Client: What is the starting design, and how does it sit on its target?

Consultant: It is an antibody Fv against a carrier domain-containing protein from Pseudomonadota. Every structure and outcome here is computed, and no binding has been measured.

Client: The target sequence is: MNETIRDLLAKFGALPVTMDQIADDADLYAAGLSSFASVQLMLGIEDAFDIEFPDNLLNRKSFASIVAIEKTVGMILDSRKVA

The starting Fv is: VH: QVQLVESGGGVVQPGRSLRLSCAASGFTLDNHFMHWIRQSPGKGLEWVAIIWDIFDLQYYADSVKGRFTISRDNSKNTLYLQMNSLRAEDTAVYYCAKSNRGYAFLIFVLHVWGQGTTVTVSS VL: DIQMTQSPSTLSTSVGDRVTITCRASQSIYTRLAWYQQKPGKAPKLLIYKASRLHSGVPSRFSGSGSGTEFTLTISSLQPDDFATYYCQQSRSPPTFGQGTKLEIK

Here is the predicted structure of the unmutated complex.
């Protein structure tokens, strides 16, 4: 999961640094993630993990860090298992 | 019923400004993805701008960046497009559109359109 | 920018015909494609989103398929109300539209 999210950040995040300079808990908005890049990143995450984000998870907290993204994706994947 | 009605179009000279309005009924504008799209005989359908408050998202097509501003007044349930420094190539029918809520993948799906307002920019 | 190309530009057809319209994206958009119908003097109307999902109230004779870069809109048995111009639109990024396919009565 972590490696896939870092690849997507590199592709869609438009950040001014390389992914090895970003800690898992680093604030992505402070690192330069824009609102538009967050949307593009989220759609990329949907494609990579074959998930659909409920739009109530479209908030700054969900995309604040790599850890936050991993938690949000994990929640969506786990909700499908309970069915 | 969900409805969108545009107004404020007209004939103007290049370099002038216009403000388009989009009155919404049957839903509230807050927390919805709202768009402006334009259509011209030469260029067909062209997306112009999006607004959504939750991410402070306002984003524009390159052809209008720096000249157009999308905004809304939630108390009037009205979307706006301020168009400055108008050019002949801005001549089009302008539509506002709404994306439905539920999922993020709907952001760029245009579920409800207004009837359009015509902007003509000519000398 | 993701460029969208439709074919054919114009299609002459008859009531009852099976109609297929093709849309191609310049890069993969996965299944993020919408189809719209537009009649003269009217705004576009959404038919299909996410390549194959039928919008509420759209007749079941309309269907969509495809993924990646190649997509089709199919009308299984053309009705008189279906003569219009059809547009595809990628929904992966800020929208871009195909140039349209005009469906004319033969």
């Amino acid at each position: 999961m972590n490696e896939t999210i870092r690849d997507l950040l590199a592709k869609f995040g438009a950040l001014p640094v390389t992914m090895d300079q970003i800690a898992d808990d680093a604030d992505l908005y402070a690192a330069g993630l824009s609102s538009f890049a967050s949307v593009q990143l989220m759609l990329g995450i949907e494609d990579a993990f074959d998930i659909e984000f409920p739009d109530n998870l479209l908030n700054r907290k969900s995309f604040a860090s790599i850890v936050a993204i991993e938690k949000t994706v994990g929640m969506i994947l786990d909700s499908r298992k309970v069915a | 019923q969900v409805q969108l009605v545009e107004s404020g179009g007209g004939v103007v000279q290049p370099g002038r400004s216009l403000r388009l309005s989009c009155a919404a009924s049957g839903f509230t504008l807050d927390n919805h993805f709202m768009h402006w799209i334009r259509q011209s005989p030469g260029k067909g359908l062209e997306w112009v701008a999006i607004i959504w408050d939750i991410f402070d998202l306002q984003y524009y097509a390159d052809s209008v960046k720096g000249r157009f501003t999308i905004s809304r007044d939630n108390s009037k349930n009205t979307l706006y497009l301020q168009m400055n420094s108008l050019r002949a190539e801005d001549t089009a029918v302008y539509y506002c559109a709404k994306s439905n809520r539920g999922y993020a993948f709907l952001i760029f799906v245009l579920h409800v359109w207004g009837q359009g307002t015509t902007v003509t920019v000519s000398s | 920018d993701i460029q969208m190309t439709q074919s054919p530009s114009t299609l002459s057809t008859s009531v009852g015909d099976r109609v297929t319209i093709t849309c191609r994206a310049s890069q993969s958009i996965y299944t993020r494609l919408a189809w719209y119908q537009q009649k003269p003097g009217k705004a576009p109307k959404l038919l299909i989103y996410k390549a194959s999902r039928l919008h509420s109230g759209v007749p079941s004779r309309f269907s969509g398929s495809g993924s990646g870069t190649e997509f089709t809109l199919t009308i299984s048995s053309l009705q008189p109300d279906d003569f219009a111009t059809y547009y595809c639109q990628q929904s992966r990024s800020p929208p871009t539209f195909g140039q349209g396919t005009k469906l004319e009565i033969k």

Consultant: Numbering runs sequentially along each chain. Antibody residues are marked heavy or light, and unmarked ones are the target's. Heavy CDR-H2 covers Ser35, Phe36 and Leu58, while CDR-H3 reaches from Val39 and Met42 to the loop around Phe53. The light chain sets positive side chains against Glu46, Asp47 and Glu52.

Client: What happens in the first round, with heavy Ala104Ile and light Arg32Glu?

Consultant: A large predicted loss. Light Arg32 in CDR-L1 forms salt bridges with Glu46 and Asp47, whereas glutamate finds no stable partner. The pose shifts, and heavy 104 in CDR-H3 leaves Met42, Phe53 and Leu58 for Phe12, Leu43, Gly44 and Asp47. Either mutation could be responsible.

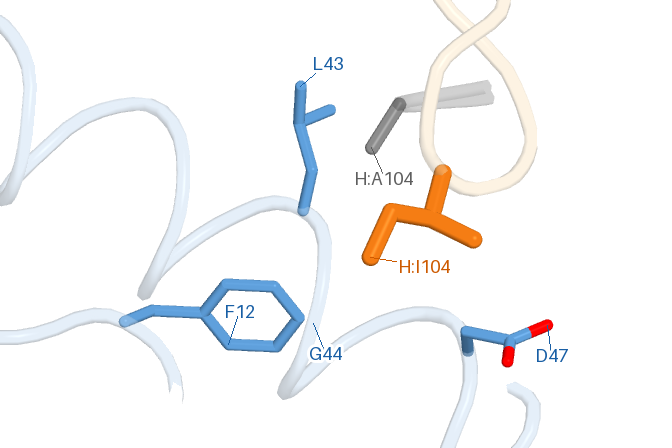
Heavy Ala104Ile near Phe12, Leu43, Gly44 and Asp47, with the old binder overlaid on the new pose (old side chain gray, new orange, target blue). Here and below, any dashes link polar atoms that lie close in one sampled model; some don't hold up in repeat predictions, and the text doesn't count them.

Client: And heavy Phe105Asn, in CDR-H3?

Consultant: It is predicted to strengthen binding, and becomes the baseline. Phenylalanine only rests against Glu52, while asparagine hydrogen-bonds to both Glu46 and Glu52. A polar amide probably suits these carboxylates better than a ring does.

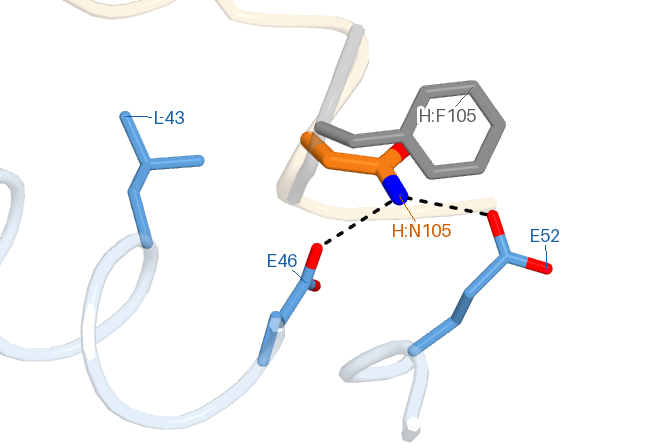
Heavy Phe105Asn with Leu43, Glu46 and Glu52.

Client: What about heavy Ala104Val with heavy Ile107Trp?

Consultant: That pair is expected to hurt. Valine keeps the backbone hydrogen bond to Phe53 but trades Asp55 and Leu58 for Leu43 and Glu46. Tryptophan retains isoleucine's contact with Val39 and reaches Met42, Asp55 and Leu58. The added bulk may crowd CDR-H3, though neither mutation can be singled out.

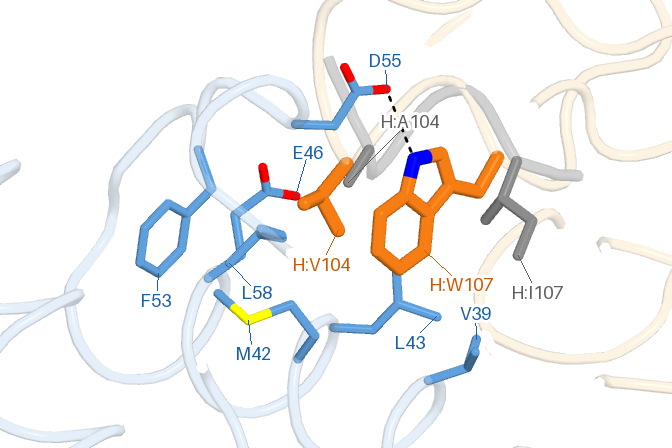
Heavy Ala104Val and Ile107Trp with Val39, Met42, Leu43, Glu46, Phe53, Asp55 and Leu58.

Client: How do heavy Arg101Lys and light Tyr30Asn fare?

Consultant: They give a predicted gain, and both join heavy Asn105 in the baseline. In CDR-L1, tyrosine leans on Asp47 and asparagine adds a hydrogen bond to it. Heavy 101 only grazes Asp55 with either residue. Light Arg92 loses its salt bridge to Asp47 but regains a bond to the Gln40 backbone. The asparagine's bond is a plausible cause, but the credit belongs to the pair.

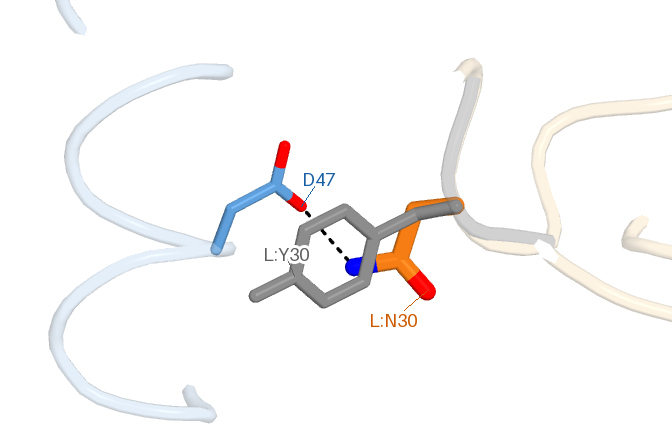
Light Tyr30Asn beside Asp47.

Client: What does heavy Phe108Leu do?

Consultant: It is predicted to weaken binding. This CDR-H3 phenylalanine lies against Val39, and leucine makes no lasting contact. Both are hydrophobic, so the ring's reach probably matters.

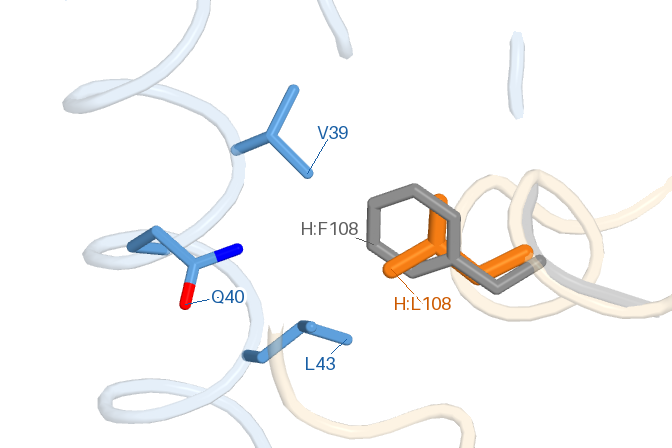
Heavy Phe108Leu with Val39, Gln40 and Leu43.

Client: And light Ser93Tyr, in CDR-L3?

Consultant: The prediction is essentially unchanged, so the baseline stays. Serine skims Gln40, and tyrosine does little more with Gln40 and Phe12.

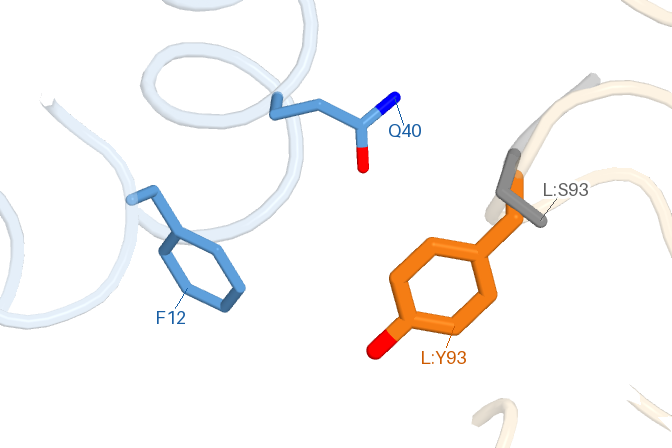
Light Ser93Tyr near Phe12 and Gln40.

Client: What about light Arg32Glu alone?

Consultant: It is expected to hurt badly. Arginine lies against Leu43 and pairs with Glu46 and Asp47. With glutamate the complex cannot be placed reliably, so its contacts are unknown, but repulsion from those acids is a likely cause. This mutation could account for the first round's loss by itself.

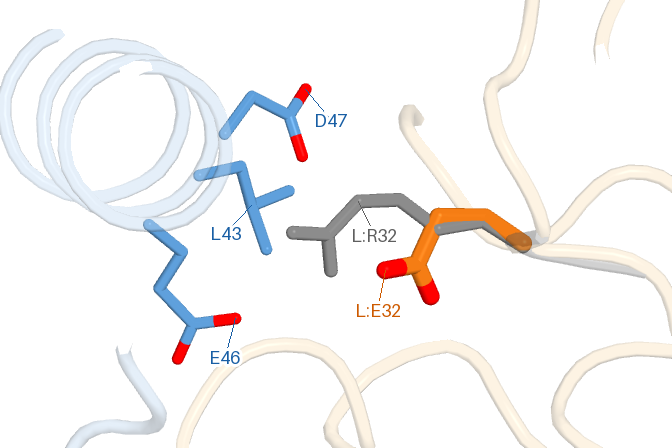
Light Arg32Glu with Leu43, Glu46 and Asp47, the variant overlaid on the earlier design's pose.

Client: Suppose light Asn30Arg is combined with light Arg92Ile?

Consultant: The predicted loss is large. Light Arg30 forms a salt bridge with Asp47 in place of asparagine's hydrogen bond. In CDR-L3, however, light Arg92 lies against Phe12 and Leu43 and hydrogen-bonds to Gln40, while isoleucine only brushes the surface. Losing those contacts may outweigh the new bridge, though this round doesn't separate the mutations.

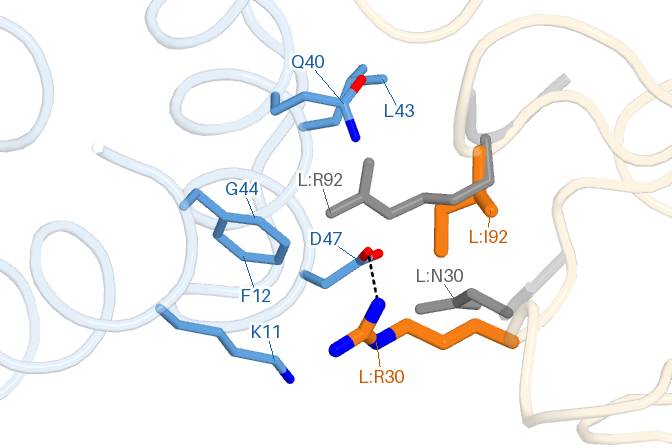
Light Arg92Ile and Asn30Arg with Lys11, Phe12, Gln40, Leu43, Gly44 and Asp47.

Client: How about heavy Trp52Arg with light Ser93His?

Consultant: Together they are predicted to weaken binding. The CDR-H2 tryptophan covers Leu58, whereas arginine bonds to the Asp55 backbone instead. Histidine gains a hydrogen bond to Gln40. Uncovering a hydrophobic residue is the likelier cost, but that is an inference from a paired change.

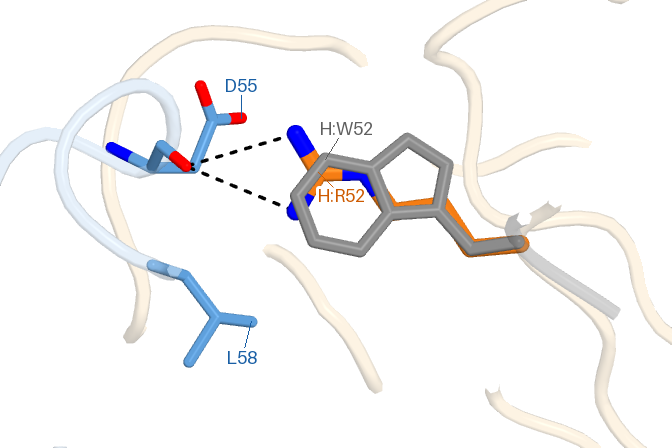
Heavy Trp52Arg with Asp55 and Leu58.

Client: What happens with light Arg92Glu?

Consultant: Predicted binding falls sharply. The contacts with Phe12, Leu43 and Gln40 go, and a negative charge lands near Asp47. Heavy Phe108 also leaves Val39. Taken with the isoleucine round, this suggests that arginine's length and hydrogen bonding are useful here, with repulsion an added problem for glutamate.

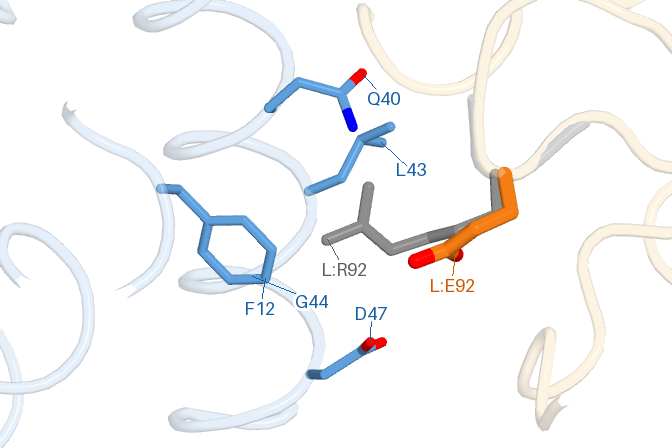
Light Arg92Glu with Phe12, Gln40, Leu43, Gly44 and Asp47.

Client: And light Ser93Thr with light Pro94Asn?

Consultant: The pair is predicted to be about neutral and isn't kept. Threonine hydrogen-bonds to Gln40, while asparagine loosens proline's contact with Phe36, which heavy Phe108 now reaches. These changes may offset each other, or each may matter little.

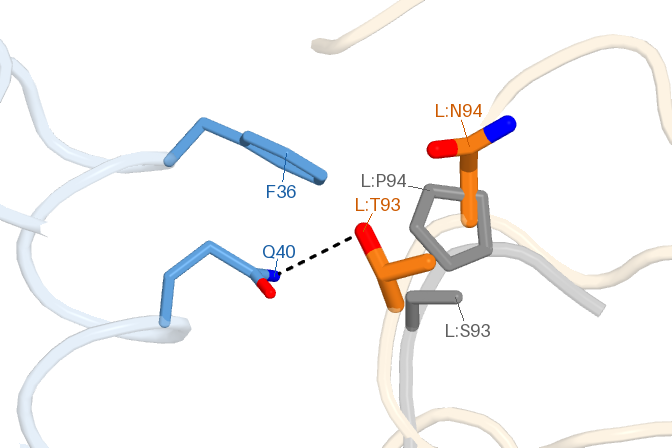
Light Ser93Thr and Pro94Asn with Phe36 and Gln40.

Client: What does heavy Gly102Lys do, in CDR-H3?

Consultant: It brings a large predicted loss. Glycine's backbone hydrogen-bonds to Asp55, including its main chain, and lysine hardly reaches that residue despite its opposite charge. The close approach probably depends on glycine's small size or conformational freedom.

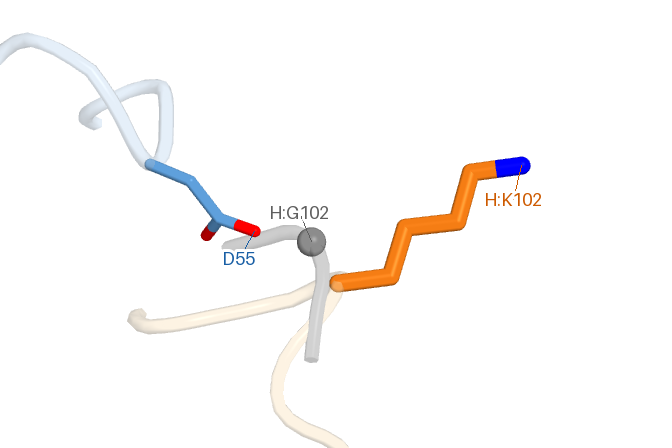
Heavy Gly102Lys beside Asp55.

Client: How does heavy Asp56Ser fare, in CDR-H2?

Consultant: No real change is predicted. Both residues make only glancing contact with Ser35, so the charge seems to matter little.

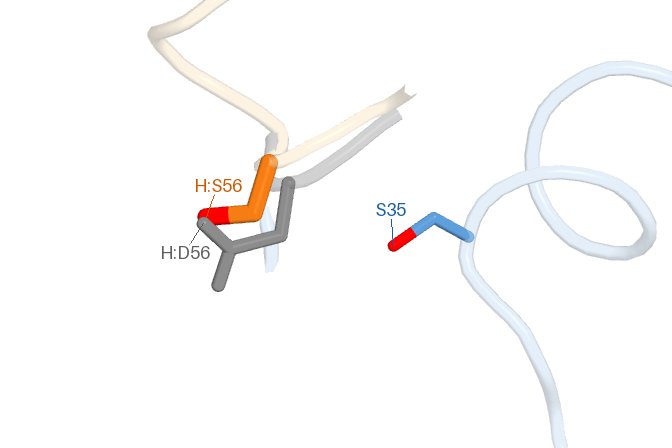
Heavy Asp56Ser near Ser35.

Client: And heavy Asp56Phe?

Consultant: It is expected neither to help nor to hurt. The ring also just skirts Ser35, which suggests a tolerant position at the interface's edge. The baseline keeps aspartate.

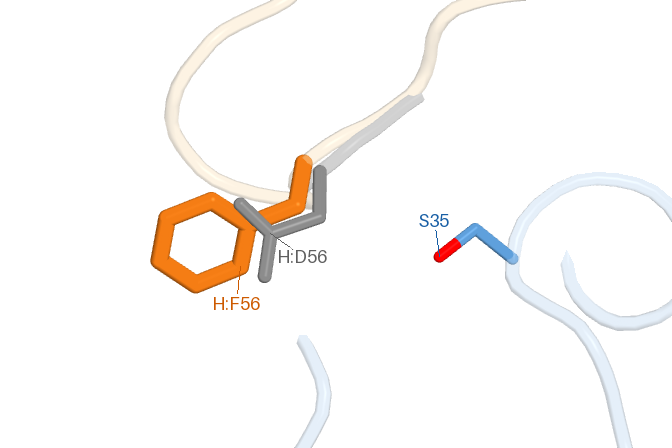
Heavy Asp56Phe near Ser35.

Client: What about heavy Phe33Tyr with light Arg32Leu?

Consultant: That is a predicted loss. In CDR-H1, phenylalanine's contact with Leu58 gives way to a tyrosine hydrogen bond with Asp55. Light Leu32 loses the salt bridges and doesn't hold Leu43 either. This fits a preference for positive charge there, although the tyrosine may contribute too.

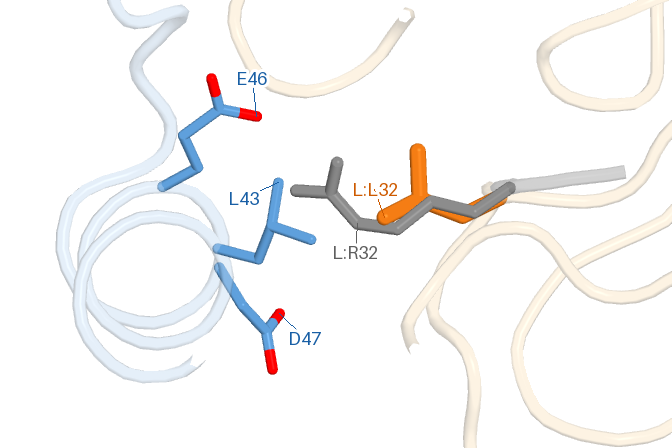
Light Arg32Leu with Leu43, Glu46 and Asp47.

Client: What happens with heavy Ala104His?

Consultant: It is predicted to weaken binding greatly. Histidine bonds to Asp55 and still meets Leu58, but loses alanine's contact with Met42 and the backbone bond to Phe53. Heavy Gly102 also loses its bond to the Asp55 main chain. Space appears tight, consistent with the isoleucine and valine rounds, although those included other mutations.

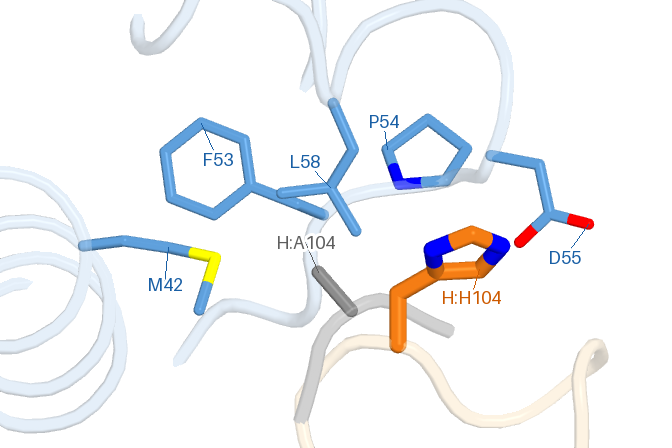
Heavy Ala104His with Met42, Phe53, Pro54, Asp55 and Leu58.

Client: And heavy Tyr103Phe, in CDR-H3?

Consultant: The prediction stays about level, and tyrosine remains. Either ring rests on Glu52, so the hydroxyl appears dispensable.

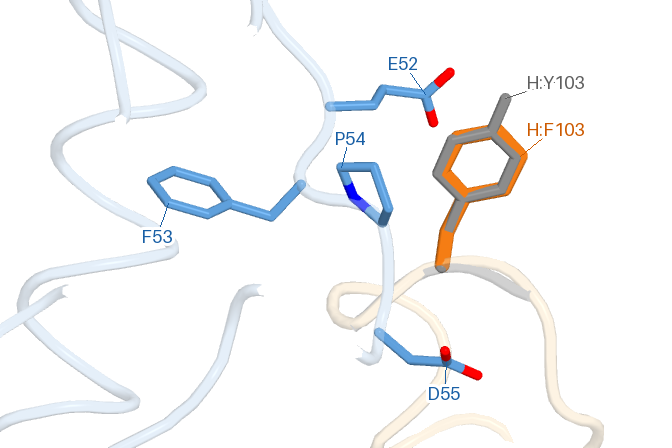
Heavy Tyr103Phe with Glu52, Phe53, Pro54 and Asp55.

Client: Which design comes out best overall?

Consultant: The one carrying heavy Arg101Lys, heavy Phe105Asn and light Tyr30Asn. It is predicted to bind better than the start, and its interface is modelled with confidence.

Its sequence is: VH: QVQLVESGGGVVQPGRSLRLSCAASGFTLDNHFMHWIRQSPGKGLEWVAIIWDIFDLQYYADSVKGRFTISRDNSKNTLYLQMNSLRAEDTAVYYCAKSNKGYANLIFVLHVWGQGTTVTVSS VL: DIQMTQSPSTLSTSVGDRVTITCRASQSINTRLAWYQQKPGKAPKLLIYKASRLHSGVPSRFSGSGSGTEFTLTISSLQPDDFATYYCQQSRSPPTFGQGTKLEIK

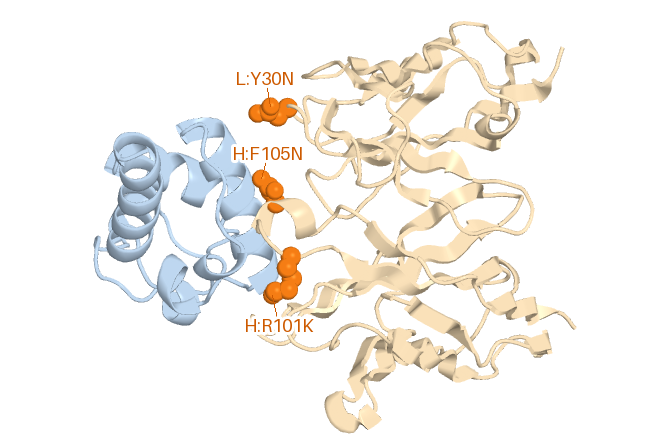
The whole final complex, with the target pale blue, the binder pale orange and side chains that differ from the start as orange spheres.

Client: So what does this target want from a binder?

Consultant: The predictions favor positive or hydrogen-bonding side chains around Glu46, Asp47 and Glu52: arginine at light 32, asparagine at heavy 105 and, less certainly, asparagine at light 30. Arginine is also favored at light 92, where it spans Phe12, Gln40 and Leu43.

Against the loop holding Phe53 and Asp55, they favor small residues, heavy Gly102 and Ala104, which allow backbone hydrogen bonds. Hydrophobic patches appear to suit aromatic rings: heavy Phe108 on Val39 and, on evidence from paired mutations only, heavy Phe33 and Trp52 on Leu58. Heavy 56 and light 93 look tolerant, and heavy 103 accepts tyrosine or phenylalanine.

They argue against acids at light 32 or 92, bulk at heavy 102 or 104, and trading a close hydrophobic or backbone contact for a new side-chain hydrogen bond.